# Antibody substitutions against a cellulose synthase

Our target was cellulose synthase from Rhodoferax koreense, possibly just one domain of it.

Target sequence: MQSLIQIFKLDEVKKGIAKKTGNPYEIHTAQAALIDENGQIDTVGVLDIPPALREKVQPGLYAGSFAMKTNFQSGRIESVLTGLVPHVVRAAPPAPSTPAAKA

Starting antibody Fv, with heavy (HC) and light (LC) chains each numbered sequentially: VH: QVQLQESGPGLVKPSETLSLTCAVSGHSFGSGDYWGWIRQPPGRGLEWIGSITYSGSSDTNPSLKSRATISVDTSKNQFSLKLNSVTAADTAVYYCARDHQYIPAFTYWGQGTLVTVSS VL: DIQLTQSPSFLSASVGDRVTIICRASQGTDNPPAWYQQKPGKAPKLLIYAGSILKSGVPSRFSGSGSGTEFTLTISSLQPEDFATYYCQQLDNNLITFGQGTKVEIK

This is the structural model for those sequences.
């Protein structure tokens, strides 16, 4: 399943030690929006960034791929990001040509 | 539901100006919307003519830039095409269509209107 | 200016066949294309945008892929209603370009 995703910013990495294993862990998230086929924001939220994508992700627009997987802690079936392909928008700003913004 | 409808003369004489209007309903013109004109000569492929934003900024196919003018009237929810100095090569079905800066692809199309250039 | 060349320009296939249409850009922009279906006497209909995302209501037998200068539209199992002409479209430097089209006929 694929959707258009706008990533606005990467959150600070949250680090910790797993209580059961003693192993270190990292949580990478981003502030993002899903964009519908009309170009409008459908929803805004926090996007979990899987380890495979962490080194390449930056703010921008993407075609994002998702898969359904079970969260091992909660037991809930969730959509998990599996891929991001950069997407290009029109370069011209949608803002009006009115000169009021030039001060 | 967004709907687009082309209107204008179906017959235009050589050397004159082709003039079309697209009426948009079910949607107010907004930031990020691009309103386009595309034509298709009979039995041929699609050719993008140009696109315009609600604020009046436009992009035009370089091959048509000297002859084509696209304008918008947000108070009437309409946008228009003028193509000067037409010849028989400008005979085509003319479509208006809507896309968005984040897509960009034409998500909504008018039915198309045939314009014939003939004496 | 980007030129988009589709191949083949024409194909004939049977119901149930897997059909692949190729769109090649004259230079690599990595801009994902859109794909359209057009039936005779009708306006084009958007199938795929952003290279691979299906527009709502489009059957899942349609898919898009590719990168660089080569992109594909695949119909996994051709149906009688898929008789149409297919166009790719790309945006580059605020200019929109269409491929020349691929006509698909059902045997």
């Amino acid at each position: 399943m694929q959707s258009l995703i706008q990533i606005f910013k990467l959150d600070e990495v949250k680090k910790g030690i797993a209580k059961k294993t003693g192993n270190p862990y990292e949580i990478h998230t981003a502030q993002a929006a899903l964009i519908d086929e009309n170009g409008q924001i459908d929803t805004v939220g926090v996007l979990d960034i899987p380890p495979a994508l962490r080194e390449k992700v930056q703010p921008g627009l993407y075609a994002g791929s998702f898969a359904m997987k079970t969260n091992f802690q909660s037991g809930r079936i969730e959509s998990v990001l599996t891929g991001l392909v950069p997407h290009v928008v029109r370069a011209a700003p949608p803002a009006p040509s009115t000169p009021a913004a030039k001060a | 539901q967004v709907q687009l409808q082309e209107s204008g003369p179906g017959l235009v004489k050589p050397s004159e100006t082709l003039s079309l209007t697209c009426a948009v309903s079910g949607h107010s013109f907004g930031s990020g919307d691009y309103w386009g004109w595309i034509r298709q000569p009979p039995g041929r492929g699609l050719e993008w003519i140009g696109s315009i934003t609600y604020s009046g900024s436009s992009d035009t196919n370089p091959s048509l830039k000297s002859r084509a003018t696209i304008s918008v009237d947000t108070s009437k929810n309409q946008f228009s095409l003028k193509l000067n100095s037409v010849t028989a090569a400008d005979t085509a079905v003319y479509y208006c269509a809507r896309d968005h800066q984040y897509i960009p692809a034409f998500t909504y199309w008018g039915q198309g209107t045939l314009v014939t250039v003939s004496s | 200016d980007i030129q988009l060349t589709q191949s083949p320009s024409f194909l004939s296939a049977s119901v149930g066949d897997r059909v692949t249409i190729i769109c090649r850009a004259s230079q690599g922009t990595d801009n994902p294309p859109a794909w359209y279906q057009q039936k005779p006497g009708k306006a084009p209909k958007l199938l795929i945008y952003a290279g691979s995302i299906l527009k709502s209501g489009v059957p899942s037998r349609f898919s898009g892929s590719g990168s660089g200068t080569e992109f594909t539209l695949t119909i996994s199992s051709l149906q009688p209603e898929d008789f149409a002409t297919y166009y790719c479209q790309q945006l580059d430097n605020n200019l929109i370009t269409f491929g020349q089209g691929t006509k698909v006929e059902i045997k």

Every structure and outcome here is a computational prediction, and none was measured in an assay.

## Trial 1: HC Y34F/T107N

We began with two substitutions. HC Y34, in CDR-H1, lay against target R90 and hydrogen-bonded to the A92 backbone, while HC T107, in CDR-H3, only grazed target E37 and N38.

The pair was predicted to bind more tightly and became the reference, our running best. HC F34 packed against R90 and A92, and HC N107 hydrogen-bonded to N38 and the E37 backbone. HC S51 and S57 also gained hydrogen bonds to the target. An amide plausibly suits that polar loop, but we cannot divide the credit.

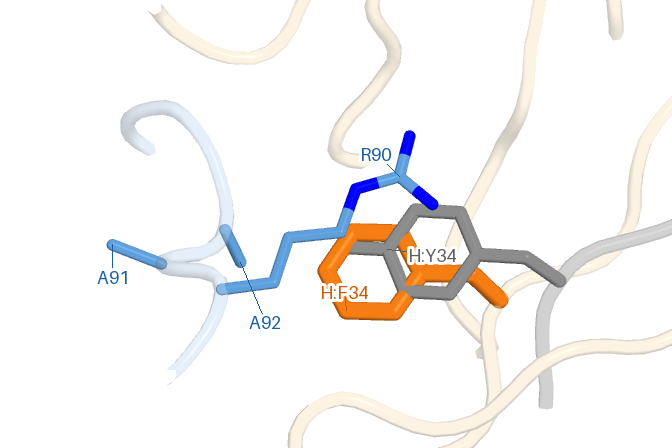
HC Y34F beside target R90, A91 and A92, with the old side chain gray, the new one orange and the target blue. These views use one predicted model apiece and draw its polar contacts as dashes; only those that persist from model to model count as bonds in the text.

## Trial 2: LC I53G

Next came CDR-L2, where LC I53 rested on target Q2, S3 and L4.

Glycine ranked far lower, and the complex could not be modelled with confidence. Removing the side chain probably took away important cover for this strand.

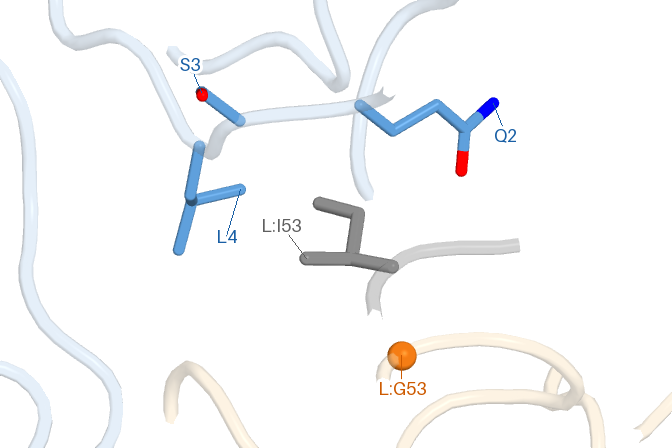
LC I53G with target Q2, S3 and L4.

## Trial 3: HC I103Y

In CDR-H3, HC I103 sat against target E37 and G39, with its backbone hydrogen-bonded to H87.

Predicted binding was much weaker with tyrosine. No reliable arrangement emerged, so we can only suspect that the ring was a poor fit for the space isoleucine filled.

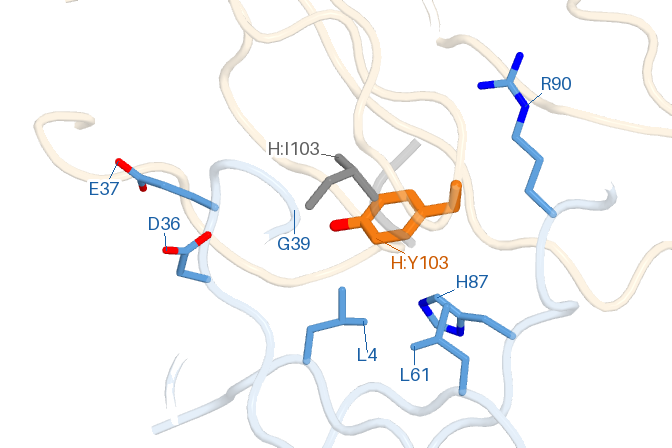
HC I103Y among target L4, E37, G39, H87 and their neighbors.

## Trial 4: HC T53K/LC Y49R

HC T53 made only glancing contact with target A92. LC Y49, a framework residue, leaned on target L4 and E37.

This combination fell far below the reference in rank. HC K53 reached A92 and P93, but LC R49 lost L4 and formed no salt bridge with E37. HC S57 and LC N94 also lost hydrogen bonds to the target backbone. Giving up the aromatic ring may have been costly, though the lysine could be responsible too.

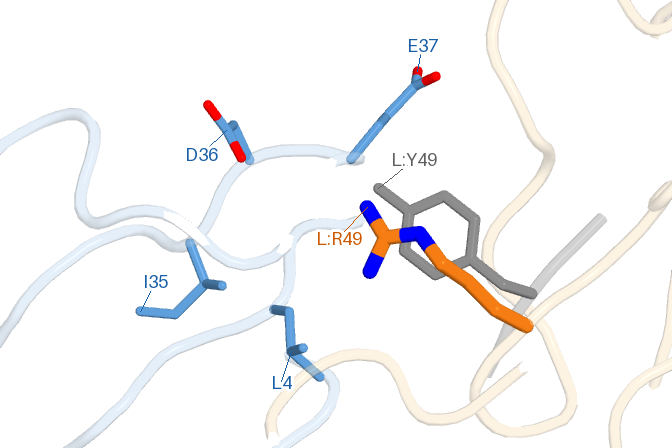
LC Y49R near target L4, I35, D36 and E37.

## Trial 5: LC S56K

LC S56 hydrogen-bonded to target E37 through both its backbone and its hydroxyl.

Lysine left the ranking essentially unchanged, so we kept serine. Only the backbone bond remained, and the new positive charge made no salt bridge. The hydroxyl was apparently dispensable here.

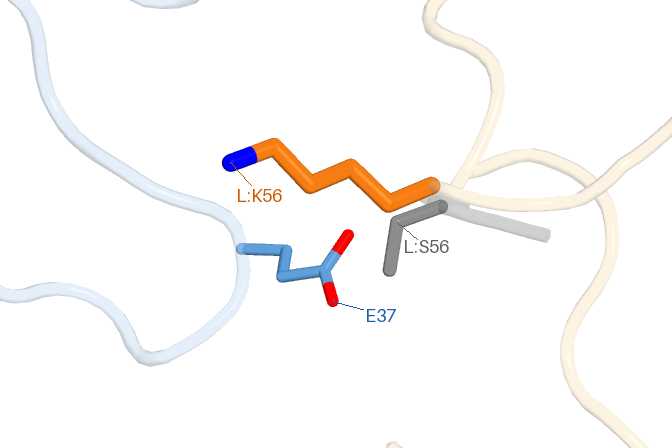
LC S56K next to target E37.

## Trial 6: HC G56N

Over in CDR-H2, HC G56 just brushed target P96.

The asparagine variant ranked about level with the reference and was not retained. It engaged P96 no more than glycine had, suggesting a position at the fringe of the interface.

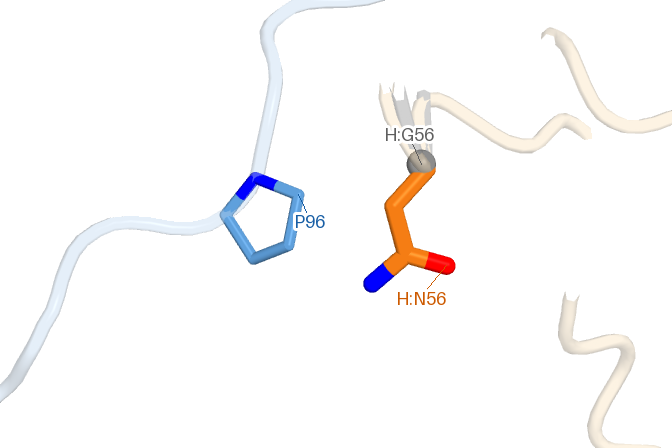
HC G56N next to target P96.

## Trial 7: LC S56L/I96T

We returned to LC S56 and its hydrogen bonds with target E37, this time also changing LC I96, which skimmed target R90.

Together they were predicted to bind more weakly. LC L56 kept the backbone bond, LC T96 had no persistent target contact, and HC S51 lost its bond to R90. Since lysine had been tolerated, the missing hydroxyl seems an insufficient explanation. A nonpolar leucine beside glutamate, or the change near R90, might account for it.

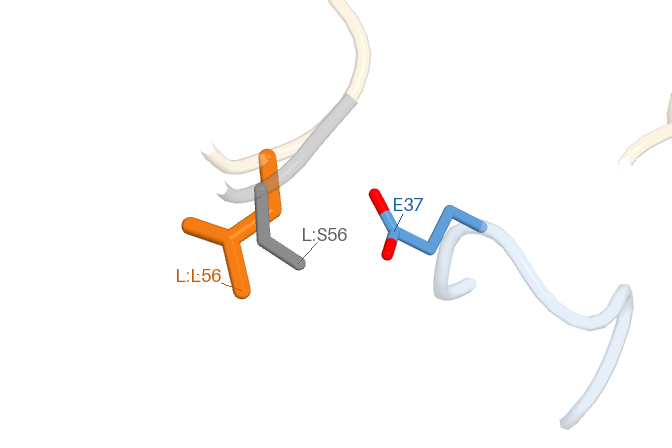
LC S56L beside target E37.

## Trial 8: HC N107H

HC N107, introduced in the first trial, hydrogen-bonded to target N38 and the E37 backbone.

Histidine ranked lower. It held on to E37 but lost N38, while HC I103, HC P104 and LC Y49 each gave up a contact. The compact amide probably fitted this loop better than the bulkier ring.

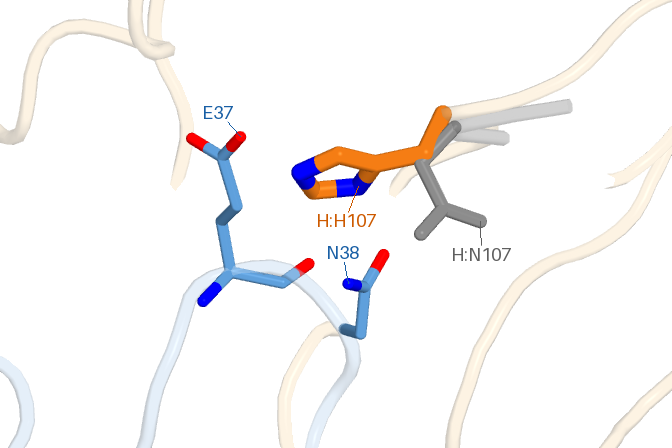
HC N107H with target E37 and N38.

## Trial 9: HC S58T/Y102P

HC S58 hardly reached target P93. HC Y102 lay across target I35, L61 and V89, with a backbone hydrogen bond to H87.

Weaker binding was predicted for this pair. HC T58 made no lasting contact, and HC P102 kept I35, L61 and H87 while trading V89 for G39. Its neighbors, HC Q101 and I103, lost their backbone bonds to R90 and H87. Proline may have distorted the loop, although it was never tested alone.

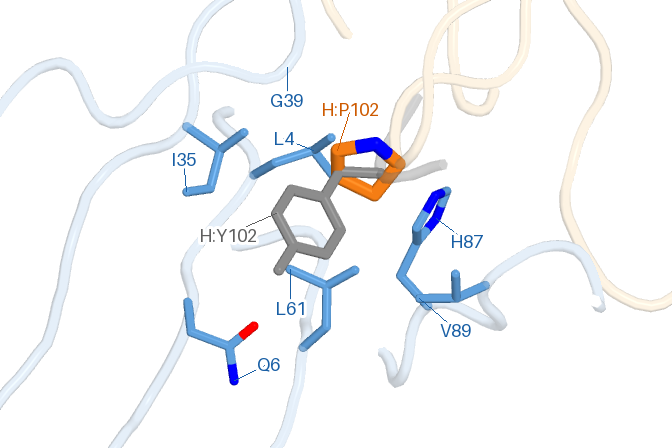
HC Y102P among target I35, G39, L61, H87, V89 and nearby residues.

## Trial 10: LC S52A

LC S52 formed a hydrogen bond with target Q2.

With alanine, predicted binding stayed much the same, and so did our reference. The bond disappeared, leaving only faint contact, so it probably contributed little.

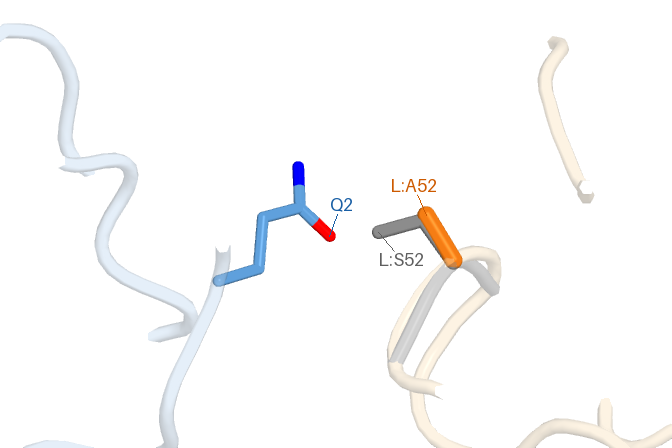
LC S52A next to target Q2.

## Trial 11: HC I103P

We came back to HC I103, nestled against target E37 and G39 and bonded through its backbone to H87.

Proline ranked far lower and gave no trustworthy model of the complex. It restricts the backbone and lacks an amide hydrogen. Taken with the tyrosine result, this suggests a position sensitive to shape.

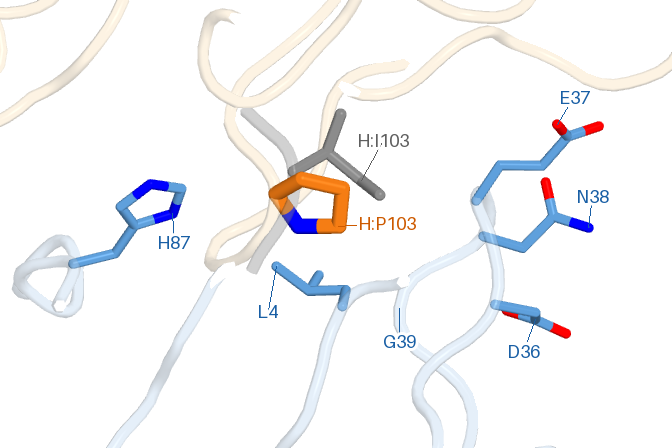
HC I103P among target E37, N38, G39, H87 and their neighbors.

## Trial 12: LC I53N

Here again was LC I53, covering target Q2, S3 and L4.

Asparagine was predicted to bind more weakly, though the drop was smaller than with glycine. It made only marginal contact with that stretch. Similar size was seemingly not enough, and the strand appeared to favor nonpolar bulk.

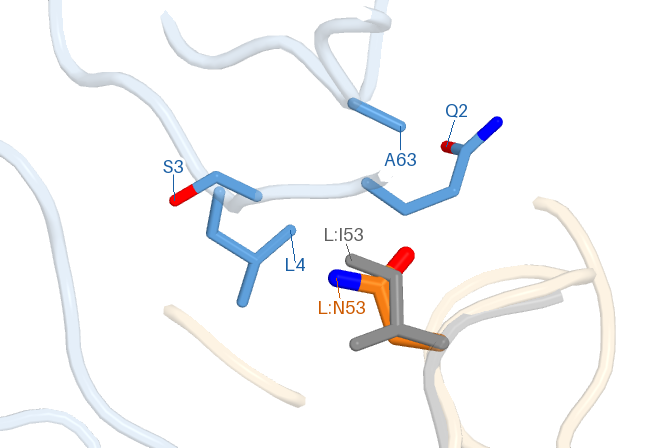
LC I53N with target Q2, S3, L4 and A63.

## Trial 13: HC F34V

The ring of HC F34 spanned target R90 and A92.

With valine, the design ranked lower. It still touched R90 but no longer A92, and the hydrogen bonds from HC S51 and S57 vanished. A broad aromatic face likely supported this segment better than a short, branched side chain.

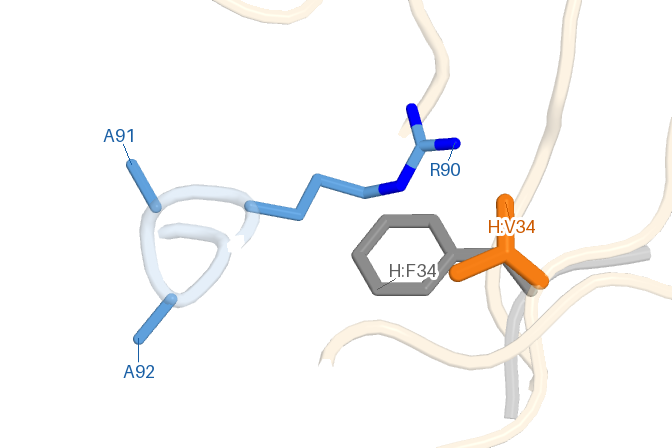
HC F34V beside target R90, A91 and A92.

## Trial 14: HC S57G

HC S57 rested on target P93 and hydrogen-bonded to the backbone of P93 and A95.

Glycine was predicted to bind more tightly and became the new reference. It only skimmed P93 through P96, while HC F34 gained contact with P93. The lost bonds do not explain the improvement. Perhaps the extra room let this proline-rich stretch settle against the ring.

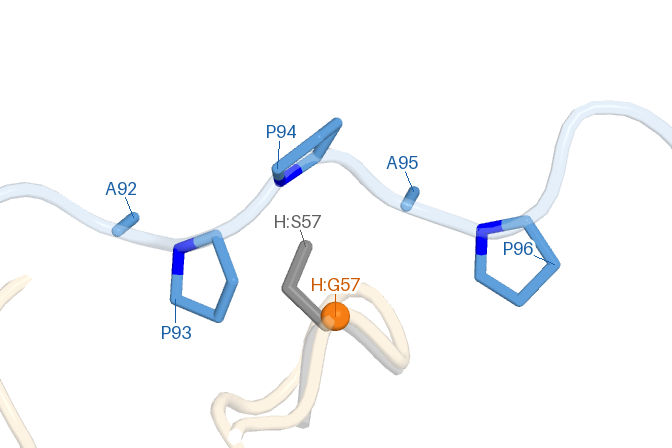
HC S57G alongside target A92 through P96.

## Trial 15: LC N31L/I96D

In this reference, LC N31 of CDR-L1 packed against target H87 and V88, hydrogen-bonding to H87 and the V88 backbone. LC I96 lay against target R90.

The ranking hardly moved, and neither substitution was kept. LC L31 retained only the V88 packing, while LC D96 formed a salt bridge with R90. A gain and a loss may have cancelled, or both may have mattered little.

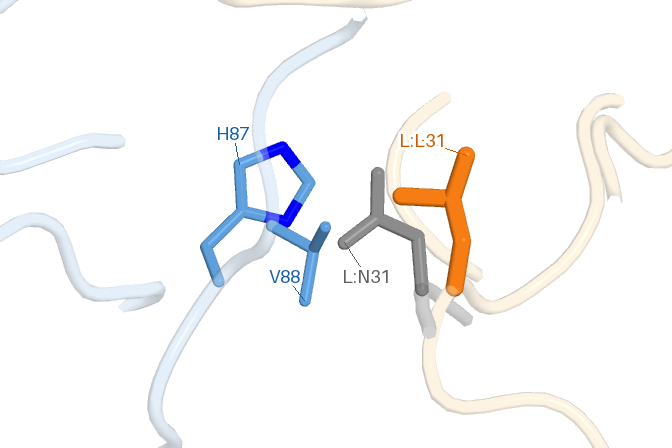
LC N31L with target H87 and V88.

## Trial 16: HC P104Q

Back in CDR-H3, HC P104 packed against target R90.

Glutamine ranked higher, and we carried it into the reference. It preserved that packing and added a hydrogen bond to the V88 backbone. HC R98 and Y102 gained contact with N38 and G39, although HC I103 lost its bond to H87. The new bond, a less constrained loop, or both could have helped.

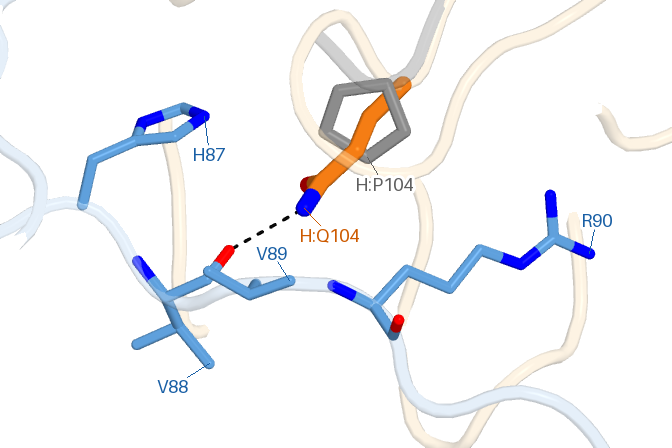
HC P104Q beside target H87, V88, V89 and R90.

## Trial 17: HC Q104L/LC L91D

HC Q104 bonded to the target's V88 backbone, and both it and LC L91 pressed against R90.

Predicted binding was about unchanged, so the reference stood. HC L104 kept R90 but lost the V88 bond, while LC D91 added a salt bridge to R90. That bridge may have compensated, or simply replacing proline may have been what mattered at HC position 104.

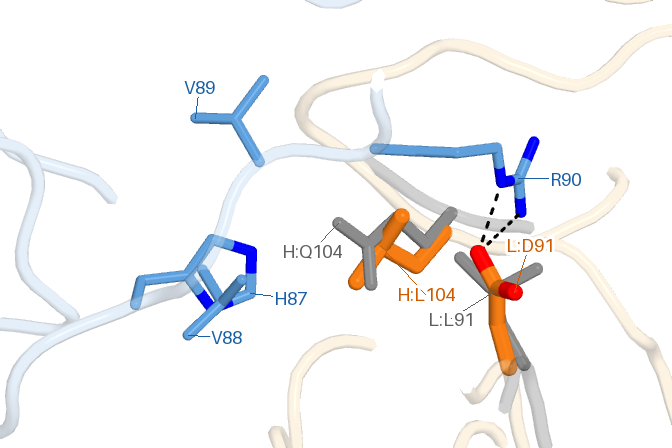
HC Q104L and LC L91D around target H87, V88, V89 and R90.

## Trial 18: HC Y102V

HC Y102 now covered target I35, G39, L61 and V89, with its backbone bonded to H87.

Valine ranked roughly alongside the reference and was not adopted. It kept only V89 and the H87 bond, while HC D59 gained a salt bridge and LC N94 a backbone hydrogen bond, both with R90. Either these offset the loss, or the ring mattered less than its contacts implied.

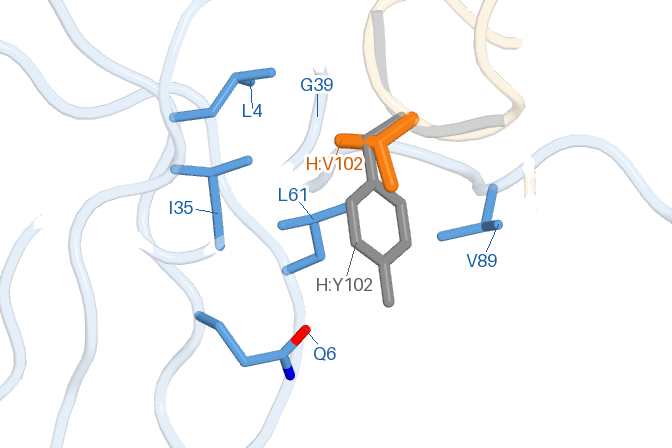
HC Y102V among target L4, Q6, I35, G39, L61 and V89.

## What this target wants from a binder

The best design carried HC Y34F/S57G/P104Q/T107N. It ranked far higher than the start, with moderate confidence in its predicted interface.

Final sequence: VH: QVQLQESGPGLVKPSETLSLTCAVSGHSFGSGDFWGWIRQPPGRGLEWIGSITYSGGSDTNPSLKSRATISVDTSKNQFSLKLNSVTAADTAVYYCARDHQYIQAFNYWGQGTLVTVSS VL: DIQLTQSPSFLSASVGDRVTIICRASQGTDNPPAWYQQKPGKAPKLLIYAGSILKSGVPSRFSGSGSGTEFTLTISSLQPEDFATYYCQQLDNNLITFGQGTKVEIK

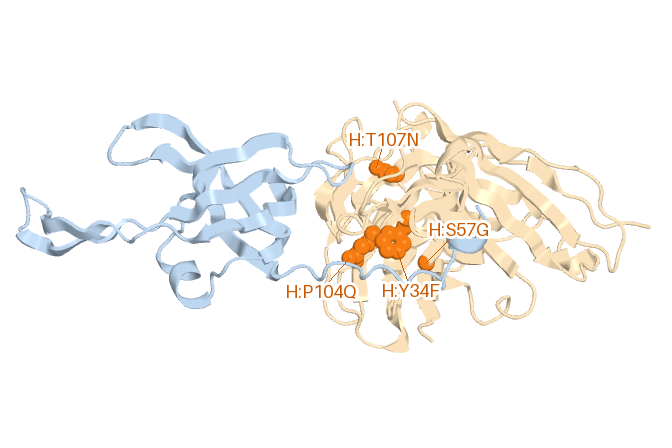
The whole final complex, with the target pale blue, the binder pale orange and side chains that differ from the start as orange spheres.

So what did the predictions favor? Along the target's H87 to P96 stretch, they favored an aromatic ring at HC 34, glycine at HC 57 and glutamine over proline at HC 104. Target R90 was a hub, held by an HC D99 salt bridge and the HC Q101 backbone, though neither residue was varied. Designs adding an aspartate nearby, always with another substitution, brought no net gain.

At the target's E37 to G39 loop, they favored isoleucine at HC 103 and asparagine over histidine at HC 107. The Q2 to L4 strand preferred nonpolar isoleucine at LC 53, and keeping the neighboring LC Y49 looked prudent. There was more freedom at LC 52 and HC 56, and LC 56 tolerated lysine and HC 102 valine.

Above all, the predictions argued against shrinking LC I53 or making it polar, putting tyrosine or proline at HC 103, and trading the HC 34 ring for valine. Proline at HC 102 was also suspect.